# Antibody variants against a Rhizobiaceae cold shock protein

The target is a CspA family cold shock protein from Rhizobiaceae: MPTGKVKWFSVSKGYGFIKPDDGSPDIFLHLSKVQEAKLPTLEAGTTLQYSIGSRNGKAFAEGLSIVAKPATSDRSGSDFETEFEKEWGLRRR

The starting antibody Fv, with its heavy chain (HC) and light chain (LC) each numbered sequentially: VH: QITLKESGPTLVKPTQTLTLTCTFSGFSPNLKLVLDSWIRQPPGKALEWLALIFDSDYKINNPSLKSRLTVTKDTSKNQVVLTMTNMDPVDTATYYCAREAFTSPDVYWGQGTLVTVSS VL: DIQMTQSPSSLSTSVGDRVTITCRASQGLPVLAAWYQQKPGKAPKLLIYETSKLQSGVASRFSGSGSGTDFTFTISSLQPEDVATYFCQQNFYYPFTFGQGTKLEIK

Modelled complex:
Amino acid sequence: MPTGKVKWFSVSKGYGFIKPDDGSPDIFLHLSKVQEAKLPTLEAGTTLQYSIGSRNGKAFAEGLSIVAKPATSDRSGSDFETEFEKEWGLRRR
Amino acid sequence: QITLKESGPTLVKPTQTLTLTCTFSGFSPNLKLVLDSWIRQPPGKALEWLALIFDSDYKINNPSLKSRLTVTKDTSKNQVVLTMTNMDPVDTATYYCAREAFTSPDVYWGQGTLVTVSS
Amino acid sequence: DIQMTQSPSSLSTSVGDRVTITCRASQGLPVLAAWYQQKPGKAPKLLIYETSKLQSGVASRFSGSGSGTDFTFTISSLQPEDVATYFCQQNFYYPFTFGQGTKLEIK
């Protein structure tokens, strides 16, 4: 089964995208599939295992499970963390 | 029942910036997770997908056009706007907008507008 | 980018004939997103989605099949109104890509 990292996910918008580990283009991720899998809100960098489904002519990820949480070195959040740290004076690790 | 119409200049000079507007009218069924695309077709050639934009302002551009494309959405006016910089004669094409949704197999196309790029 | 290659590039045949057009993807696809019909001066019309599913309001003489990299579009009995260009589309990999088209004419 393919694996990939959550690129971003928004509960308020009801969707996000997975960046496949094999370098394939991003895969659409819908909130309903996160809920079917009983998963929590997904943060960027979370590694998921998934299958690729099709609905109404559109591809999307389904059958989700969490394989790994974000690694600290993979948080490009170095830009976000630096900007956040400047504003709040904190380090988040 | 939904109608899409492309509007903007039909003649553009090389190096100029093209701005096209897609206006949606006639209300569609309760479509959810809408995505709007720009597609072009050079005369006598294949369709080329340019970009799409979701309701969330998430955008995906065709990488072959690099940073020449900007797509924006104005929900208050029911419009999606394409901006394409540094136009060249090879960009001469009929430009279409299209609307899809994850809740329906339907695809709604505009009638298309021919944009000619020449001196 | 996924290349979509159609065959033949043009076809001239008679009313009532069976027409077959093929589409080959440069990589395997779970399903073919669409087959479109386009008449001169008009926007494309969706005929078939997800390889073989007939769009609402489309005549049953149109059908699609295939898997992996090889997909087939068929008109079981050609009608005069079927004169058009036909092309396939994939939407599993960005950018979305279209076949170069097959012009269908009647003798």
């Amino acid at each position: 089964m393919p694996t990939g990292k959550v690129k971003w996910f928004s509960v308020s918008k009801g969707y996000g995208f997975i960046k496949p580990d094999d370098g394939s283009p991003d895969i659409f991720l819908h909130l309903s599939k996160v809920q079917e899998a009983k998963l929590p809100t997904l943060e960027a960098g979370t590694t998921l295992q998934y299958s690729i489904g099709s609905r109404n002519g559109k591809a999307f990820a389904e059958g989700l499970s969490i394989v790994a949480k974000p690694a600290t070195s993979d948080r490009s959040g170095s830009d976000f963390e630096t900007e956040f740290e400047k504003e709040w004076g904190l380090r988040r690790r | 029942q939904i109608t899409l119409k492309e509007s903007g200049p039909t003649l553009v000079k090389p190096t100029q910036t093209l701005t096209l507007t897609c206006t949606f009218s006639g209300f569609s069924p309760n479509l959810k997770l809408v995505l709007d695309s720009w597609i072009r077709q050079p005369p006598g050639k294949a369709l080329e997908w340019l970009a799409l934009i979701f309701d969330s302002d998430y955008k995906i551009n065709n990488p072959s056009l690099k940073s020449r494309l900007t797509v924006t959405k104005d929900t208050s006016k029911n419009q999606v706007v394409l901006t394409m910089t540094n136009m060249d004669p090879v960009d001469t094409a009929t430009y279409y907008c299209a609307r899809e949704a994850f809740t329906s197999p339907d695809v709604y196309w505009g009638q298309g507008t021919l944009v000619t790029v020449s001196s | 980018d996924i290349q979509m290659t159609q065959s033949p590039s043009s076809l001239s045949t008679s009313v009532g004939d069976r027409v077959t057009i093929t589409c080959r993807a440069s990589q395997g696809l779970p399903v073919l997103a669409a087959w479109y019909q386009q008449k001169p001066g008009k926007a494309p019309k969706l005929l078939i989605y997800e390889t073989s599913k007939l769009q609402s309001g489309v005549a049953s003489r149109f059908s699609g099949s295939g898997s992996g990299t090889d997909f087939t579009f068929t008109i079981s009995s050609l009608q005069p109104e079927d004169v058009a260009t036909y092309f396939c589309q994939q939407n599993f990999y960005y950018p979305f890509t279209f076949g170069q088209g097959t012009k269908l004419e009647i003798k």

All structures and binding outcomes here are computed predictions, and none has been measured experimentally.

## Round 1

What does HC F102L, which trades an aromatic ring for a branched side chain in CDR-H3, do to the starting design?

Prediction: It is expected to destabilize the complex. Neither version can be placed reliably on the target, so contacts cannot explain the difference. The starting design stays.

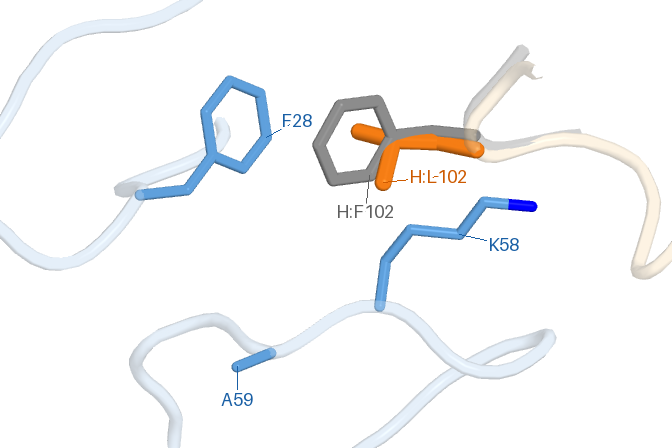
HC F102L, with the old side chain in gray, the new one in orange, and target F28, K58 and A59 in blue. Here and below, any dashes link polar atoms that lie close in one sampled model; the discussion ignores those that don't recur across predictions.

## Round 2

How does a smaller ring in CDR-H2, HC Y58H, fare?

Prediction: Computed stability stays about the same. Both tyrosine and histidine can stack and form hydrogen bonds, but the binding geometry is uncertain with either. The mutation is not kept.

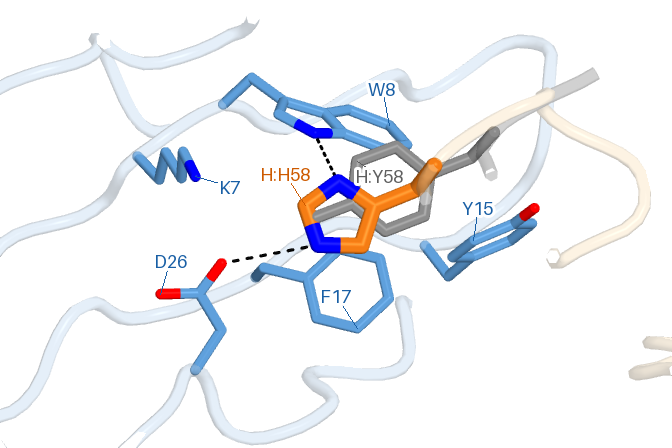
HC Y58H with target K7, W8, Y15, F17 and D26.

## Round 3

What if HC S56N replaces a hydroxyl with an amide in the same loop?

Prediction: The complex is modelled as about equally stable. This variant does take a definite position, with the asparagine against target W8 and Y15 and hydrogen-bonded to the latter. Those contacts bring no clear advantage, and the starting design remains the best design so far.

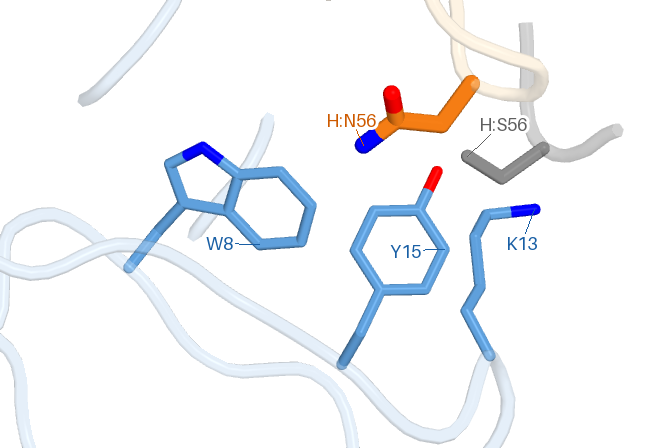
HC S56N with target W8, K13 and Y15.

## Round 4

What follows when HC T103F puts a large aromatic side chain into CDR-H3?

Prediction: This mutation is predicted to stabilize the complex greatly. With threonine, the antibody has no dependable placement. With phenylalanine, the ring lies against target F28, R55 and F60. Exposed aromatic residues on the target's strands offer a flat, nonpolar surface, which a ring probably covers better than a short polar side chain. HC T103F is carried forward.

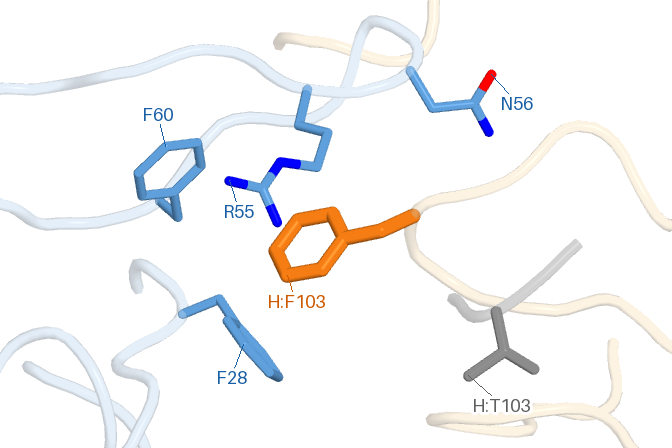
HC T103F with target F28, R55, N56 and F60, the old binder overlaid on the new pose.

## Round 5

How does this design respond to HC F102L + LC P30E, in CDR-H3 and CDR-L1?

Prediction: Together they are expected to destabilize the complex severely. Beforehand, HC F102 contacts target F28 and K58, its backbone hydrogen-bonding to that lysine, while LC P30 rests on target S54. Afterward, the antibody's position is unresolved. Losing the aromatic ring or the proline's rigidity could each matter, but the pair does not separate them. Both mutations are dropped.

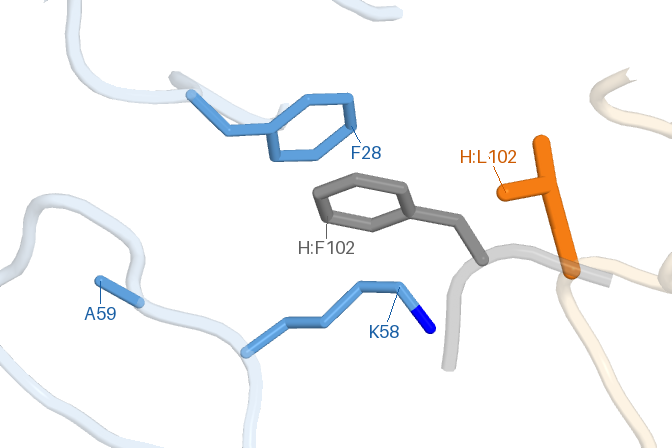
HC F102L with target F28, K58 and A59, the variant overlaid on the earlier design's pose.

## Round 6

What does HC Y58H do with HC F103 in place?

Prediction: Here it is predicted to stabilize the complex. Tyrosine touches target W8 and F17 and hydrogen-bonds to target D26. Histidine keeps these interactions, adds close contact with target K7 and D26, and forms a hydrogen bond to target W8, although HC I60 loses touch with target F17.

The compact ring, with its two nitrogens, seems to suit this partly aromatic, partly charged patch. Its neutral showing in round 2 suggests that the benefit depends on HC F103 anchoring the antibody. HC Y58H joins the best design so far.

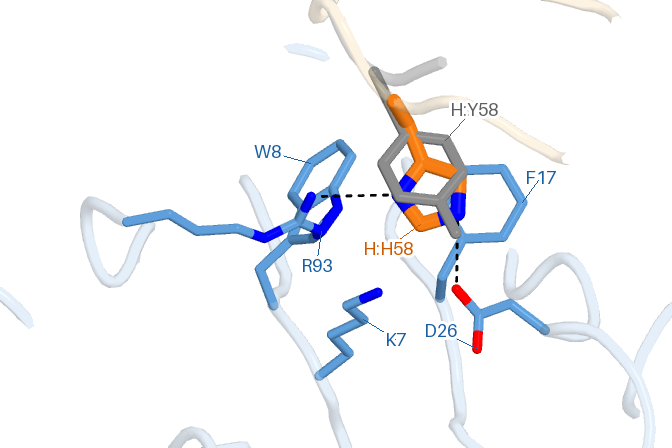
HC Y58H with target K7, W8, F17, D26 and R93.

## Round 7

What happens when LC P30T changes only the CDR-L1 proline?

Prediction: A large destabilization is computed. Threonine meets target S54 just as proline does, and the contact that disappears is elsewhere, between LC F96 and target K58. That hardly explains so large an effect. Proline restricts the backbone and may hold the light-chain loops in a useful shape, so its role could be indirect. LC P30 stays.

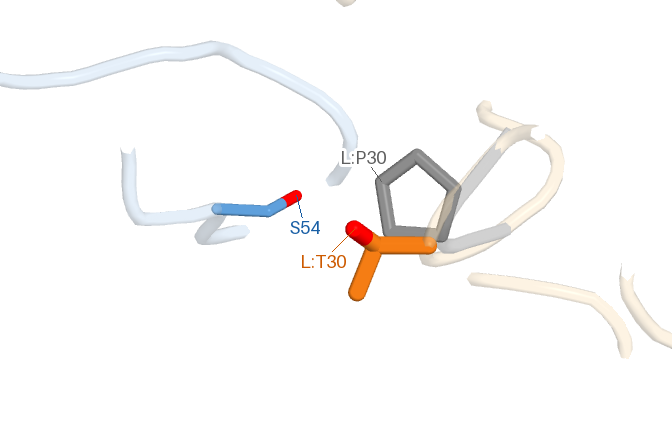
LC P30T with target S54.

## Round 8

Where does LC P30A + LC E50Y, spanning CDR-L1 and CDR-L2, lead?

Prediction: The pair is predicted to destabilize the complex strongly. Alanine only grazes target S54, where proline sits snugly. Tyrosine still touches target N56 but lacks the glutamate's hydrogen bond to its backbone. LC F92 gains contact with target K58, while LC F96 loses it and LC N91 parts from target G57.

The hold on this target loop appears to loosen, though neither mutation can be blamed alone. Neither is kept.

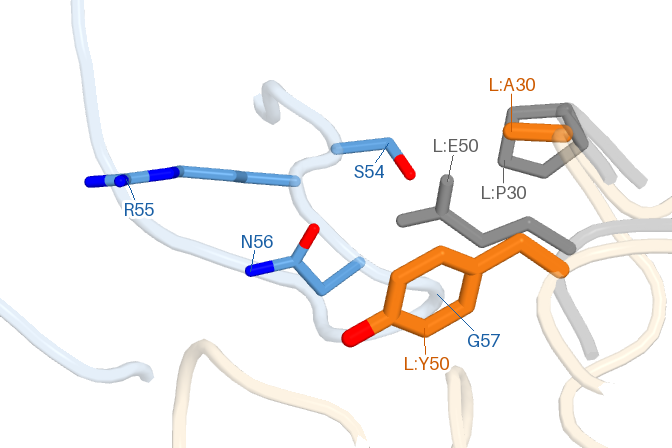
LC P30A + LC E50Y with target S54, R55, N56 and G57.

## Round 9

What is the effect of LC F92T, which makes a CDR-L3 side chain small and polar?

Prediction: The modelled complex is sharply destabilized. Phenylalanine spreads across target I52, S54, G57 and A59, with a main-chain hydrogen bond to that glycine. Threonine bonds to the backbones of target G57 and A59 but gives up the broad packing.

CDR-H3 changes too. HC F103 leaves target F28 and F60 for target H30 and a backbone bond to target N56, and HC F102 loses its bond to target K58. Hydrogen bonds apparently cannot replace the surface the ring buries. LC F92 is retained.

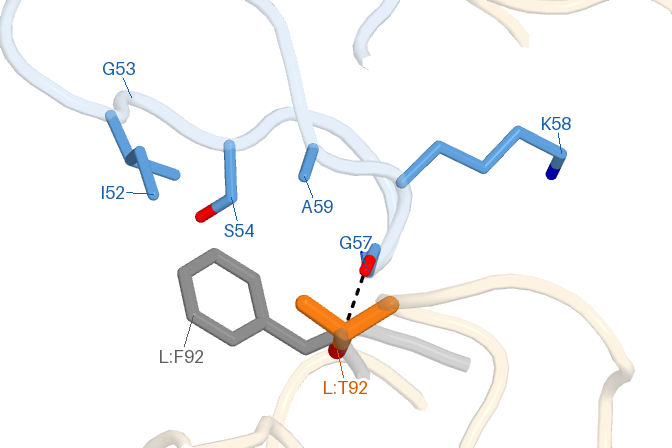
LC F92T with target I52, G53, S54, G57, K58 and A59.

## Round 10

What comes of removing a hydroxyl from CDR-H2 with HC S56A?

Prediction: It is expected to destabilize the complex greatly. Serine nestles among target W8, K13 and Y15, bonding to the tyrosine through both side chain and backbone. Alanine makes no lasting contact, and HC H58 loses its contact with target K7 and its bonds to target W8 and D26.

New salt bridges from HC D55 and HC D57 to target K13 do not compensate, nor does HC L35 reaching target K58. The hydroxyl probably helps position the whole loop, and serine stays.

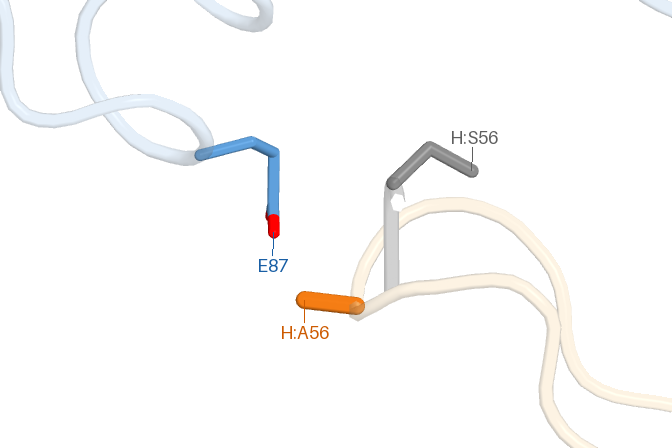
HC S56A with target E87, the old binder overlaid on the new pose.

## Round 11

And what of a larger nonpolar residue there, HC S56I?

Prediction: This too is predicted to destabilize the complex severely. Isoleucine reaches target W8 and K13 but loses serine's interactions with target Y15, as does HC D55 its own bond to that tyrosine. HC F102 loses its bond to target K58, HC F103 exchanges target F60 for H30, and HC L35 gains target K58.

Since asparagine bonds to target Y15 and is tolerated in the starting design, hydrogen bonding seems to matter more here than nonpolar bulk. The mutation is set aside.

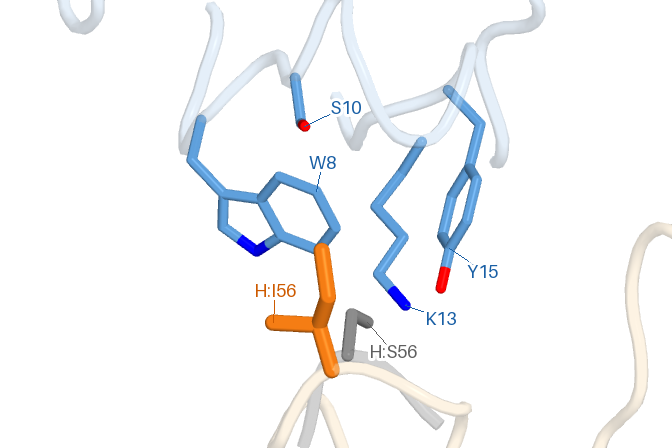
HC S56I with target W8, S10, K13 and Y15.

## Round 12

How does removing the neighboring negative charge, HC D55N, play out?

Prediction: Modelled stability is essentially unchanged. Asparagine preserves aspartate's hydrogen bond to target Y15, and the HC F102 backbone gains one to target N56. A similarly shaped polar group appears sufficient, charged or not. The best design so far keeps HC D55.

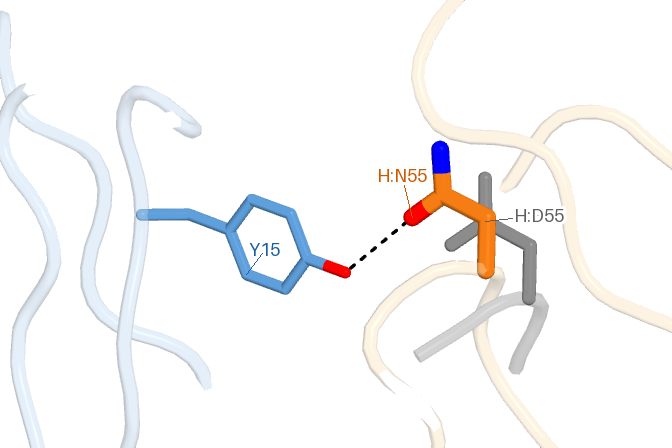
HC D55N with target Y15.

## Round 13

What about adding a negative charge to CDR-L3 with LC N91E?

Prediction: It is predicted neither to stabilize nor to destabilize the complex appreciably. Asparagine lies against target G57 and K58, whereas glutamate contacts only the lysine and forms a salt bridge with it. HC F103 gains target H30, but HC F102 loses its bond to target K58 and LC F92 its packing against target G57. Gains and losses may cancel, and the mutation is not adopted.

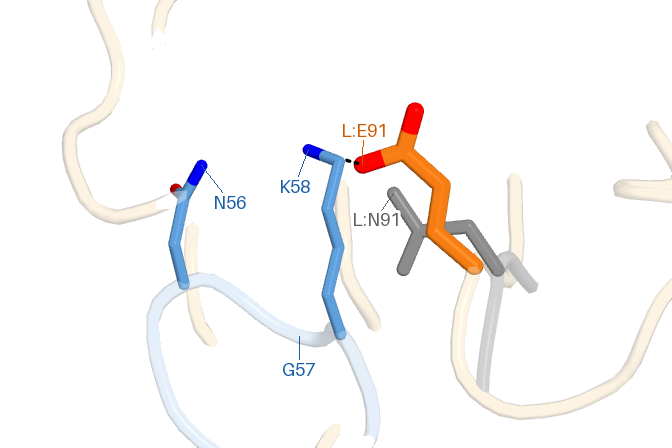
LC N91E with target N56, G57 and K58.

## Round 14

What does HC H58V, swapping a polar ring for a branched hydrocarbon, bring?

Prediction: The computed result is a large destabilization. Histidine spans target K7, W8, F17 and D26, while valine touches only the tryptophan and has no side-chain hydrogen bonds to offer. The antibody shifts, and target Y15 loses both its contact with HC F54 and its bond to the HC S56 backbone. Histidine probably keeps CDR-H2 aligned, and it stays.

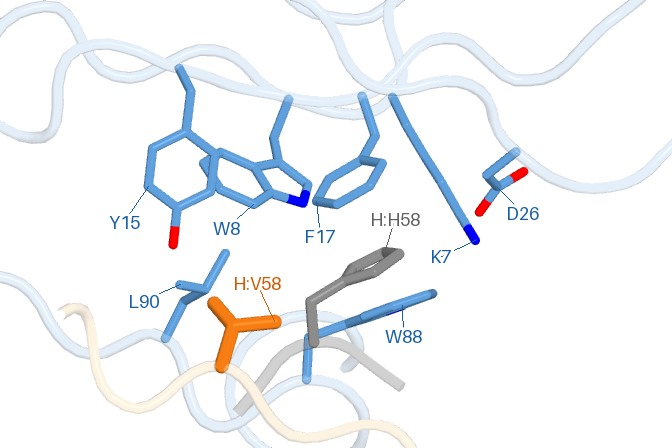
HC H58V with target K7, W8, Y15, F17, D26, W88 and L90.

## Round 15

How do two enlargements in CDR-H3 and CDR-L3, HC A101R + LC F96W, turn out?

Prediction: The combination is predicted to stabilize the complex. HC A101 only brushes target N56 and K58, and arginine merely brushes the lysine. Tryptophan leans on target K58 as phenylalanine does. The gains lie elsewhere: HC L33 and HC F103 meet target H30, and HC D55 settles against target Y15.

The larger side chains may adjust how the loops sit, but neither can be credited separately. Both are carried forward.

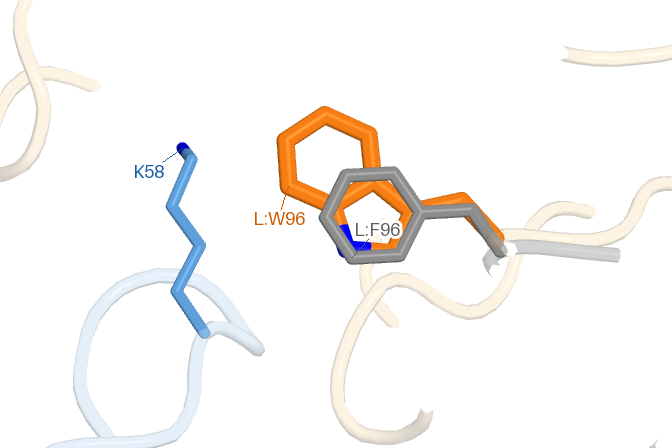
LC F96W with target K58.

## Round 16

What happens if HC H58A leaves a methyl group in place of the ring?

Prediction: It is expected to destabilize the complex strongly. Of histidine's target partners, K7, W8, F17 and D26, alanine retains only F17, and the hydrogen bonds vanish. As with valine, a small nonpolar group seems unable to bridge this mixed patch. The mutation is dropped.

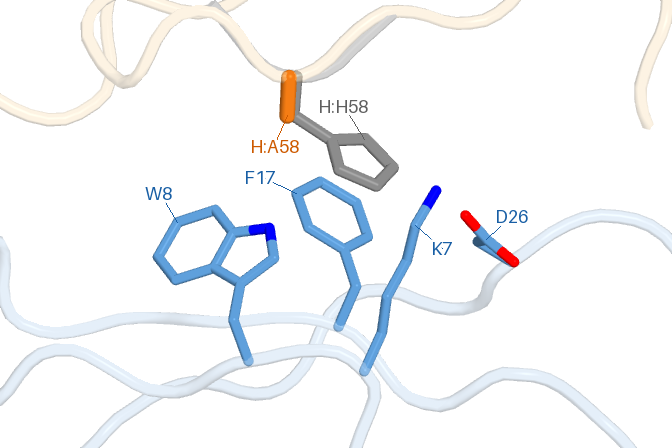
HC H58A with target K7, W8, F17 and D26.

## The overall best design

The best of the series carries HC Y58H + HC A101R + HC T103F + LC F96W. Its interface is modelled with confidence, and its complex is predicted to be far more stable than that of the starting design.

Its sequence: VH: QITLKESGPTLVKPTQTLTLTCTFSGFSPNLKLVLDSWIRQPPGKALEWLALIFDSDHKINNPSLKSRLTVTKDTSKNQVVLTMTNMDPVDTATYYCARERFFSPDVYWGQGTLVTVSS VL: DIQMTQSPSSLSTSVGDRVTITCRASQGLPVLAAWYQQKPGKAPKLLIYETSKLQSGVASRFSGSGSGTDFTFTISSLQPEDVATYFCQQNFYYPWTFGQGTKLEIK

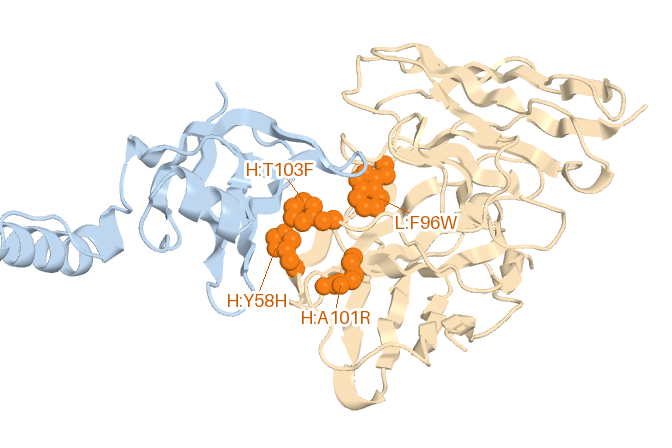
The whole final complex, with the target in pale blue, the binder in pale orange, and the side chains that differ from the start as orange spheres.

## What this target wants from a binder

The predictions favor covering the target's exposed aromatic face with rings and other nonpolar side chains. HC F103, the source of the largest gain, meets target F28, H30, R55 and F60. HC F102, HC F54 and HC L33 extend that cover over target Y15, F17 and F28.

Beside this face, they favor well-placed polar groups: histidine at HC 58 for target W8 and D26, and serine at HC 56 with aspartate or asparagine at HC 55 for target Y15.

Along target I52 to A59, they favor phenylalanine at LC 92 and proline at LC 30. LC E50 bonds to the target N56 backbone, while target K58 pairs with HC E100 and lies against HC F102 and LC W96. That tryptophan is supported only in combination with HC R101.

The predictions argue against nonpolar replacements at HC 56 or HC 58, against removing the rings at HC 102 or LC 92, and against replacing LC P30. They show no benefit from a new salt bridge that comes at the cost of existing packing and hydrogen bonds.